The target is ATP synthase subunit delta from Oceanirhabdus, or possibly one domain of it: MKNLKRKLLIHLLIGWKKLMYEFLDRRYALALYKIAKEKEKTEEYLNELVNINENIEKCSEIQVILEHPKISTREKKELFLKIWKDKIEEDLMNFLLVLIEKKRIKFLKEKIEQYRIILLEDNNILEVKICSSIELSKEQENRLISVLQKKTGKKILIIKRIDKNLIGGCTLLYGDKFIDYSLCNRVEFLNKE

The starting design is a three-helix minibinder of 63 residues: SRSRERAAQVRLQQSILRAVGELLGLDPEELRELAAEMEALIDRVDAGPDEEEIEEMIRGRFR

In silico complex, binder last:
């Protein structure tokens, strides 16, 4: 009982800390996005960042080095220069070095997600994640897109996922909002703006 | 507006965490430690570089 209560609090605290770090992540993403937009390379920079992060995730030795308490900031920068210097955009190389200097490189994936969100916002795209117990028909999907487009005035990007554990209905993640149309929960509106 | 909305969201979540801690029966010392930890992180984030500083670092090739 006391251990269960402590586990719940720790879970909530972790979530809160993640939200705080998203403020930092967004600052870094916005700074890079502004530079990328000046060069008209916003999508290219995103693609390169995703590729860089995938290479880091595939290489456990890089991850161990980044987390190693005895490896200096200078040594981490030298490693990244050896790997990527002259192989990626100079702005991106500098971005990685800044992240290492500020000890934020461990959360590169989170910064890429913030960059992607900014890119969608700048292009007036609303990403909608749909989790449903069965696959939506094309007709159902088109109706949902039409309703959301009329309500928001934005382009709609649907990301679909099947969750057979849902007892009927679906759930929507809609910008920063969550809407639950599942059997056990009913939300009157797609968006209560 | 987006920055202000996120700040309000953070403060709301902070208030929820304090209320949950009280509901879960943390004693006053534990509650002070929780509040101090949350405030310390807020202060650290607020003291971090802003967007313009980060942009200049990227353009200037800081070490």
């Amino acid at each position: 009982m006391k251990n269960l209560k402590r586990k719940l609090l720790i879970h909530l605290l972790i979530g809160w800390k993640k939200l705080m770090y998203e403020f930092l992540d967004r600052r870094y993403a916005l700074a890079l996005y502004k530079i990328a937009k000046e060069k008209e390379k916003t999508e290219e920079y995103l693609n390169e960042l995703v590729n860089i992060n995938e290479n880091i995730e595939k290489c456990s030795e890089i991850q161990v080095i980044l987390e190693h308490p005895k490896i200096s900031t200078r040594e981490k920068k030298e490693l990244f220069l050896k790997i990527w210097k002259d192989k990626i955009e100079e702005d991106l190389m500098n971005f990685l070095l800044v992240l290492i200097e500020k000890k934020r490189i461990k959360f590169l994936k989170e910064k890429i997600e913030q960059y992607r969100i900014i890119l969608l916002e700048d292009n007036n795209i609303l990403e909608v994640k749909i989790c449903s117990s069965i696959e939506l028909s094309k007709e159902q999907e088109n109706r949902l897109i039409s309703v959301l487009q009329k309500k928001t005035g934005k382009k709609i990007l649907i990301i679909k996922r099947i969750d057979k554990n849902l007892i009927g209905g679906c759930t929507l993640l809609y910008g920063d909002k969550f809407i639950d149309y599942s059997l056990c929960n009913r939300v009157e509106f797609l968006n209560k703006e | 507006s987006r920055s202000r909305e996120r700040a309000a969201q953070v403060r709301l979540q902070q208030s929820i965490l304090r209320a949950v801690g009280e509901l879960l029966g943390l004693d006053p010392e534990e509650l002070r430690e929780l509040a101090a930890e949350m405030e310390a992180l807020i202060d650290r984030v607020d003291a971090g570089p802003d967007e313009e500083e980060i942009e200049e670092m990227i353009r200037g090739r800081f070490r």

The site is helical and largely hydrophobic. Binder helices 1 and 2 meet the target around L12, L13, W16 and M20, a loop passes target R27, and helix 3 lies against target Y28, A31, I35 and V98. Structures and outcomes alike come from computational prediction, with no experimental measurement. Each trial mutates the working design, the best found so far.

## Trial 1: positions 34 and 41

Introducing L to A at position 34 and L to K at position 41 sharply lowers predicted affinity. Binder L34 originally rests on target L13, and binder L41 on target W16, K17, M20 and Y21. The mutant cannot be placed reliably, perhaps because it loses hydrophobic bulk and brings a positive charge beside target K17.

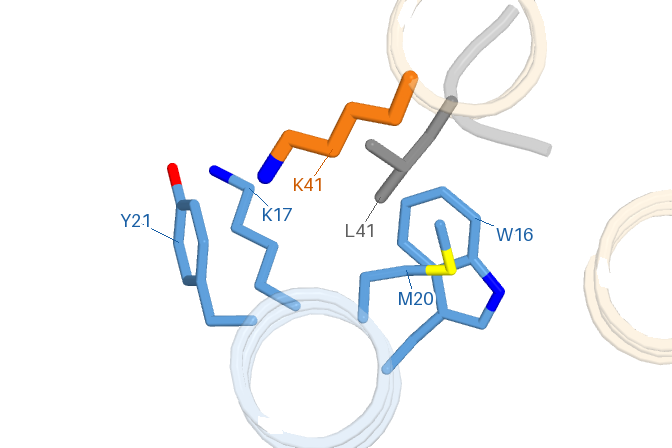
L to K at position 41 beside target W16, K17, M20 and Y21, with the old side chain gray, the new one orange and target residues blue. Dashes in these pictures mark polar contacts in a single prediction; the text follows the consensus of the predictions, so the two can differ.

## Trial 2: positions 37, 42 and 46

With E to D at position 37, I to M at 42 and D to A at 46, predicted binding likely equals that of the working design. The shorter binder D37 loses a salt bridge to target K17, which appears dispensable. Methionine keeps isoleucine's contacts with target W16 and M20, and position 46 only grazes target R27 in either form.

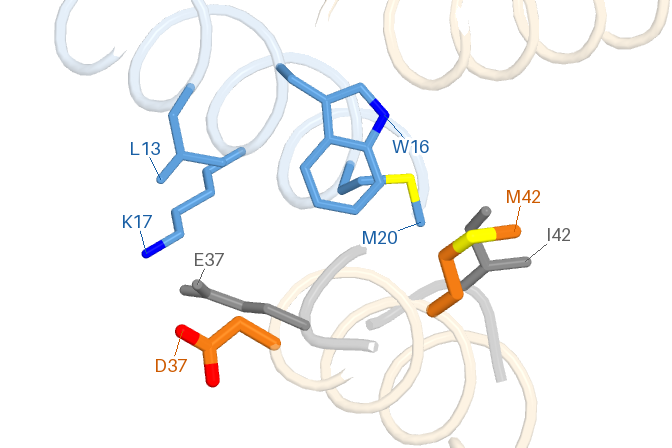
I to M at position 42 and E to D at 37, with target L13, W16, K17 and M20.

## Trial 3: positions 10 and 38

The mutant carrying V to F at position 10 and M to Y at 38 shows diminished predicted binding. Binder F10 touches target M20 and F23, giving up valine's contacts with W16 and L19. Binder Y38 keeps methionine's contact with target W16 and adds backbone hydrogen bonds to L13 and K17. However, binder Q14 and L41 both leave target W16, suggesting that the added rings disturb the packing around it.

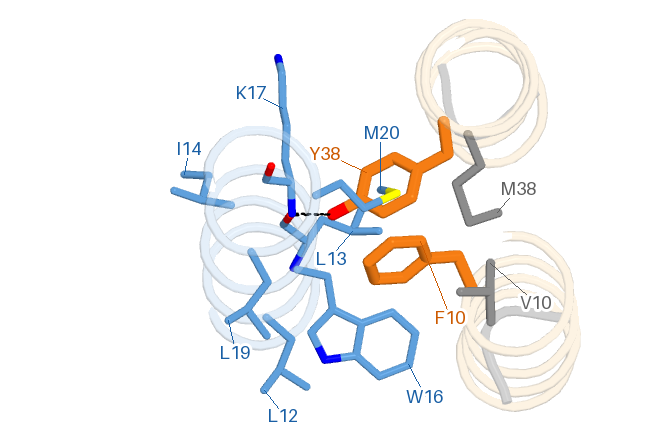
M to Y at position 38 and V to F at 10 near target L13, W16, K17 and M20, with the old binder overlaid on the new pose.

## Trial 4: positions 2, 42 and 51

Introducing R to N at position 2, I to E at 42 and E to I at 51 leaves predicted affinity about the same. Position 2 hardly engages the target either way. Binder E42 still touches target W16 and M20, presumably through its methylene groups, while binder I51 adds target R27 to the existing contacts with L30 and A31.

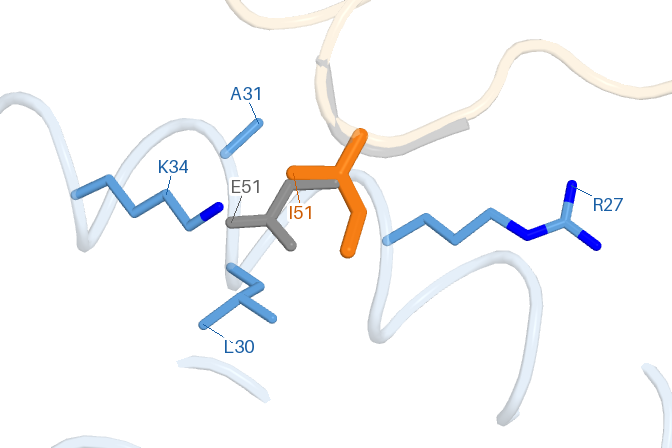
E to I at position 51, with target R27, L30, A31 and K34.

## Trial 5: positions 41, 51 and 62

With L to I at position 41, E to Q at 51 and F to Y at 62, predicted binding is likely better, and this becomes the working design. Binder I41 keeps target W16, K17, M20 and Y21, binder Q51 keeps target L30 and A31, and position 62 loses a marginal contact with target L97. Binder R44 and V45 now reach target Y21. Helix 2 may sit more snugly, but no single mutation can be credited.

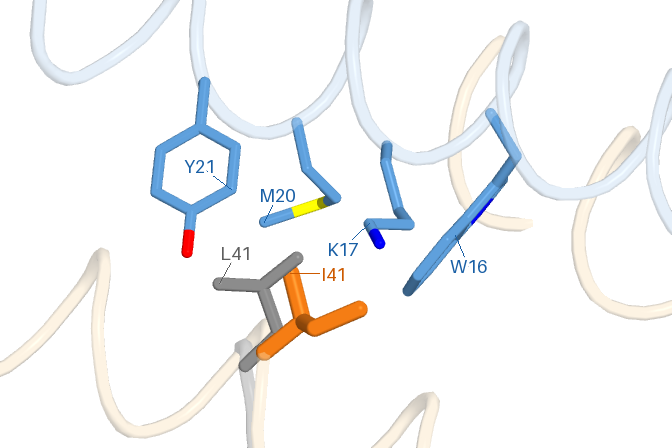
L to I at position 41, with target W16, K17, M20 and Y21.

## Trial 6: positions 14, 17 and 63

The mutant with Q to E at position 14, L to V at 17 and R to Q at 63 roughly preserves predicted binding. Position 14 stays against target W16, and position 63 remains unengaged. The smaller binder V17 keeps target L12 and L13 but loses W16, a loss perhaps offset by binder M38 reaching target L13.

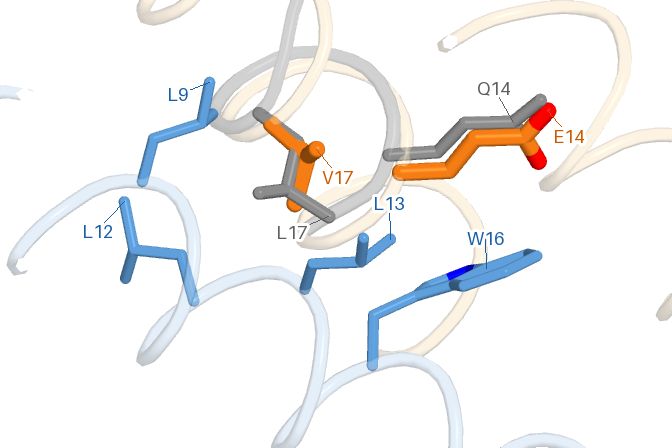
L to V at position 17 and Q to E at 14, with target L9, L12, L13 and W16.

## Trial 7: positions 17 and 54

Introducing L to Y at position 17 and I to N at 54 greatly lowers predicted affinity. Binder Y17 retains target L12 and W16 but loses L13. Binder N54 keeps only Y28 of the target R27, Y28 and A31 that isoleucine covers. An oversized ring or a polar amide in hydrophobic packing could each be responsible.

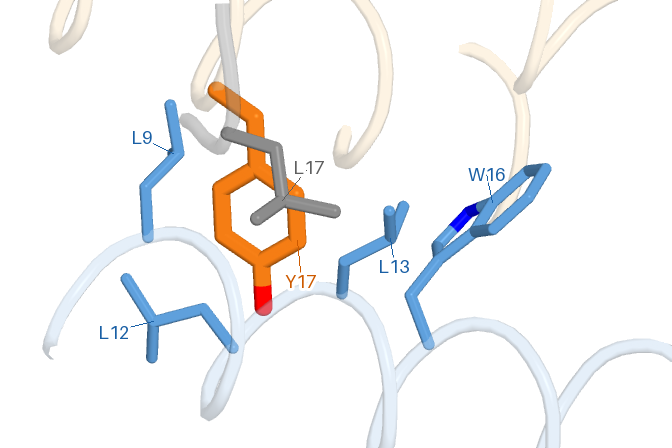
L to Y at position 17, with target L9, L12, L13 and W16.

## Trial 8: positions 17 and 54

With L to W at position 17 and I to M at 54, predicted binding is likely far worse. Binder W17 trades target W16 for L9, hydrogen bonding to its backbone, while binder M54 trades target R27 for V98. Both remain hydrophobic, so shape may be the problem, although the two effects cannot be separated.

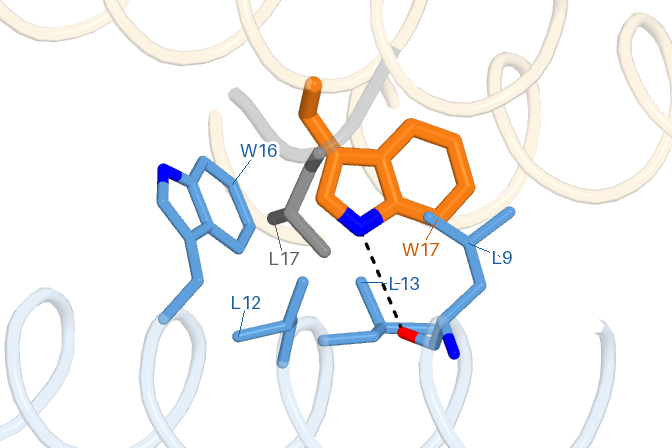
L to W at position 17, with target L9, L12, L13 and W16.

## Trial 9: positions 17 and 37

The mutant with L to I at position 17 and E to A at 37 shows greatly enhanced predicted binding and becomes the working design. Unlike leucine, binder I17 makes no lasting target contact, while binder A37 rests on target L13, which glutamate only brushes. Helix 1 presents different residues: binder E5 now meets target F23 and R27, and binder L12 lies on target W16 and F23. The gain may come from this rearrangement, though the contacts do not show which mutation drives it.

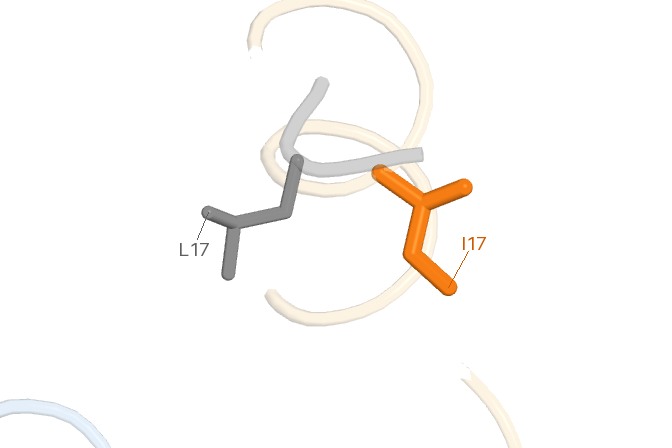
L to I at position 17, with the old binder overlaid on the new pose and no target residue near enough to draw.

## Trial 10: positions 12, 42 and 54

Introducing L to E at position 12, I to P at 42 and I to P at 54 severely lowers predicted affinity, leaving no trustworthy pose. Glutamate replaces the leucine on target W16 and F23. The prolines replace isoleucines on target W16 and M20 and on target R27, Y28 and A31, and probably distort both helices because proline cannot donate a backbone hydrogen bond.

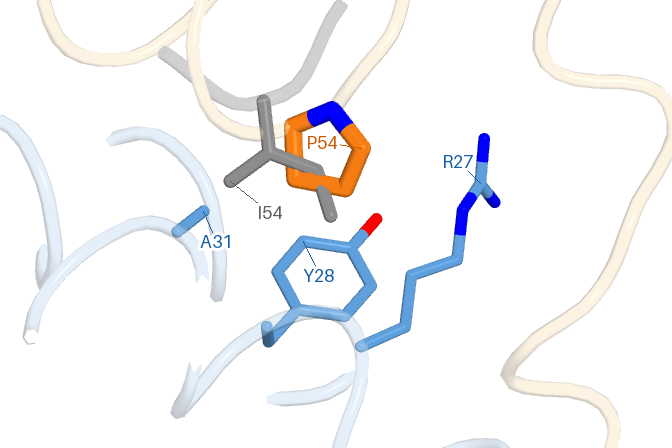
I to P at position 54, with target R27, Y28 and A31.

## Trial 11: positions 54 and 62

With I to L at position 54 and Y to L at 62, predicted binding likely matches that of the working design. Binder L54 keeps target R27 and Y28 but loses A31, and position 62 gives up only glancing contacts. A new salt bridge from binder E53 to target K102 may compensate.

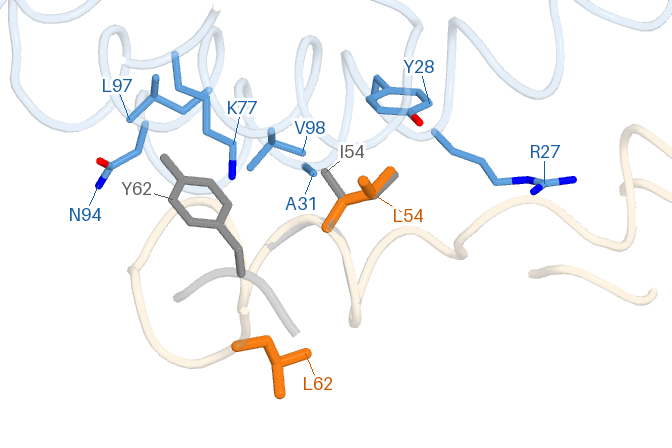
I to L at position 54 and Y to L at 62, with target R27, Y28, A31, N94 and L97.

## Trial 12: positions 12, 30 and 48

The mutant with L to A at position 12, E to I at 30 and G to A at 48 shows much diminished predicted binding. Binder A12 no longer reaches target W16 and F23, and binder I30 forfeits a salt bridge to target K5. Binder A48 keeps the backbone hydrogen bond to target R27 and adds L24. Binder V10 returns to target W16, suggesting that helix 1 slips back toward its earlier arrangement.

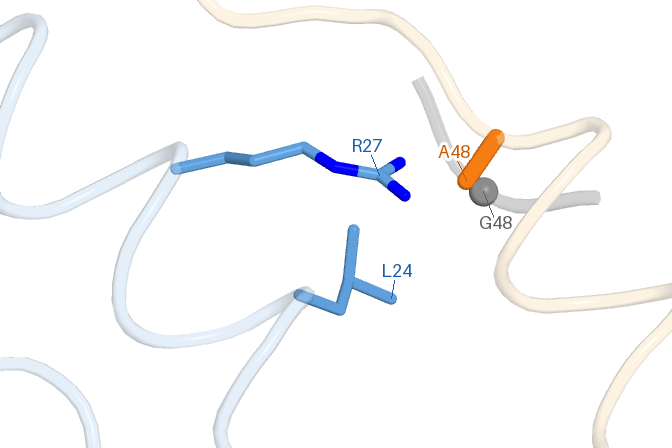
G to A at position 48, with target L24 and R27.

## Trial 13: positions 41 and 57

Introducing I to V at position 41 and M to L at 57 keeps predicted affinity about level. Binder V41 still covers target W16, K17 and M20, so a smaller branched side chain seems sufficient. Binder L57 keeps target V98 but loses K102, which binder E53 takes up.

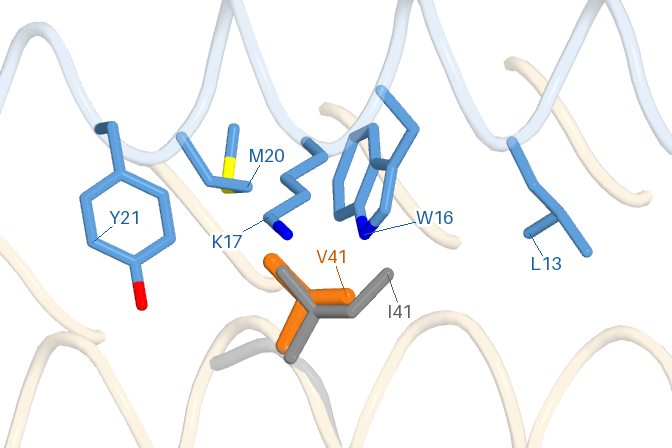
I to V at position 41, with target L13, W16, K17, M20 and Y21.

## Trial 14: positions 12, 54 and 58

With L to Y at position 12, I to L at 54 and I to M at 58, predicted binding is likely unchanged. Binder Y12 keeps target W16 and F23 and adds L19, consistent with a ring suiting this aromatic patch. Binder L54 again loses target A31. Binder M58 loses target D91 but retains A31, L32, I35, F95 and the backbone hydrogen bond to N94.

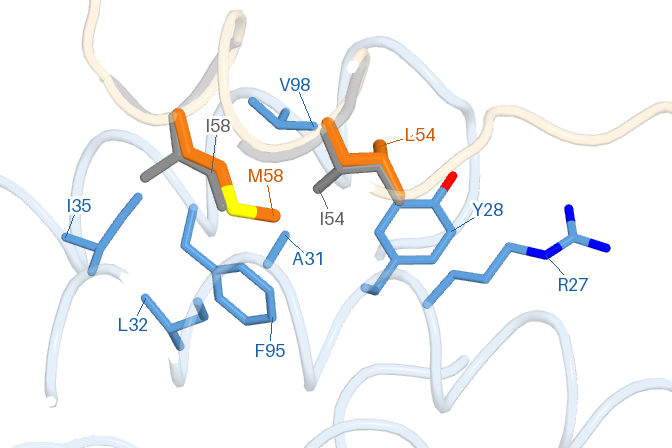
I to M at position 58 and I to L at 54, with target R27, Y28, A31, L32, I35 and F95.

## Trial 15: positions 2 and 48

The mutant with R to E at position 2 and G to V at 48 shows sharply diminished predicted binding. Binder E2 abandons arginine's contact with target R27, despite now having the complementary charge. Binder V48 keeps its backbone bond to target R27 and adds L24 and Y28, yet binder E5 and A8 leave target F23. The loop may need glycine's small size or flexibility, but neither substitution at 48 is tested alone.

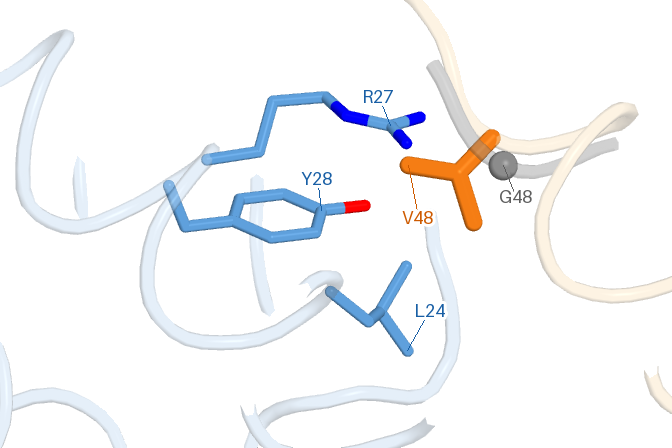
G to V at position 48, with target L24, R27 and Y28.

## Trial 16: positions 51 and 62

Introducing Q to E at position 51 and Y to R at 62 leaves predicted affinity essentially unchanged. Binder E51 touches target L30 and A31 just as glutamine does, and binder R62 loses only tyrosine's faint contacts with target N94 and L97. Both positions appear tolerant of charge.

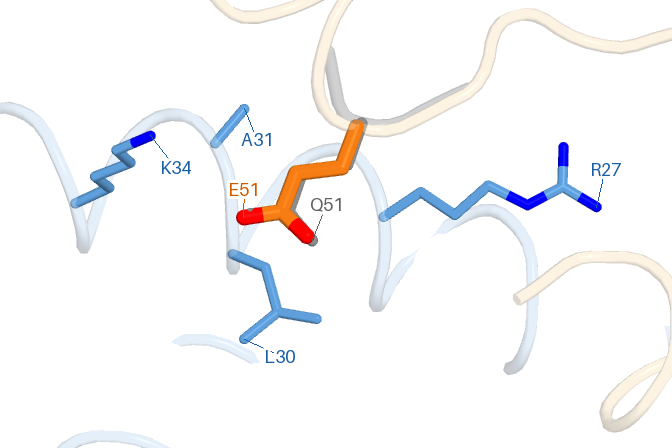
Q to E at position 51, with target R27, L30, A31 and K34.

## Trial 17: positions 12 and 51

With L to M at position 12 and Q to E at 51, predicted binding is likely far worse. Binder E51 keeps target L30 and A31, but binder M12 loses target W16 and F23, and the pose shifts. Since the previous trial tolerates E51, methionine is the likelier cause, perhaps being too flexible to anchor helix 1.

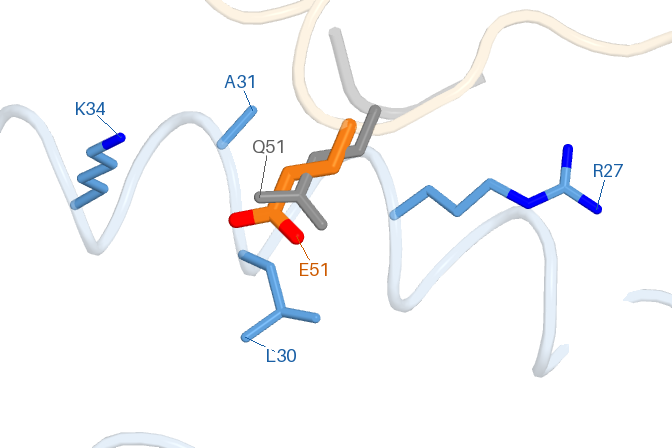
Q to E at position 51, with target R27, L30, A31 and K34.

## Trial 18: positions 24 and 49

The mutant with L to E at position 24 and P to E at 49 shows diminished predicted binding. Binder E24 only skims the target, losing leucine's packing on K5 and L9. Binder E49 keeps the backbone bond to target R27 and adds a hydrogen bond to Y28 and a salt bridge to R104. These apparently fail to offset the lost hydrophobic contacts, which include binder V20 and L34 against target L12.

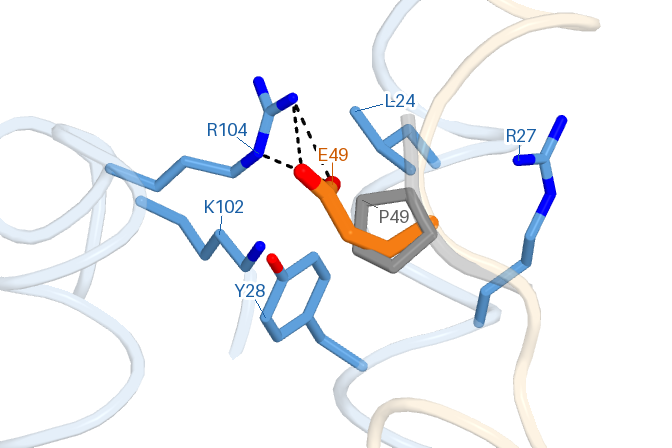
P to E at position 49, with target L24, R27, Y28, K102 and R104.

## The resulting design

The best design is that of trial 9, with a confidently modelled interface and far better predicted binding than the start. It carries I17, A37, I41, Q51 and Y62: SRSRERAAQVRLQQSIIRAVGELLGLDPEELRELAAAMEAIIDRVDAGPDQEEIEEMIRGRYR

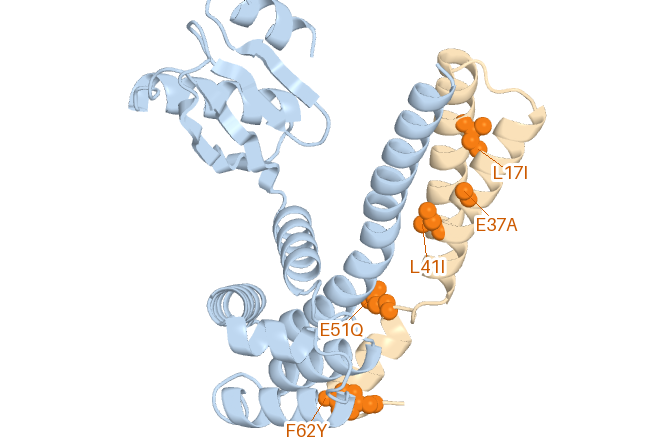
The whole final complex, with the target pale blue, the binder pale orange and side chains that differ from the start as orange spheres.

The predictions favor hydrophobic coverage of target W16, M20 and F23, with leucine or tyrosine at binder position 12 and isoleucine or valine at 41. Binder L24 and L34 extend this packing toward target L9, and isoleucine at 17 paired with alanine at 37 accompanies the best arrangement of helix 1. Along target Y28, A31 and I35, they favor isoleucine or leucine at binder position 54 and isoleucine or methionine at 58, with glycine at 48 in the loop beside target R27. Binder positions 51 and 62 accept varied chemistry.

Although the evidence comes from combined mutations, the predictions argue against aromatic rings at binder position 17, alanine or methionine at 12, charges at 12, 24 or 41, prolines within the helices, and trading hydrophobic packing for extra polar contacts.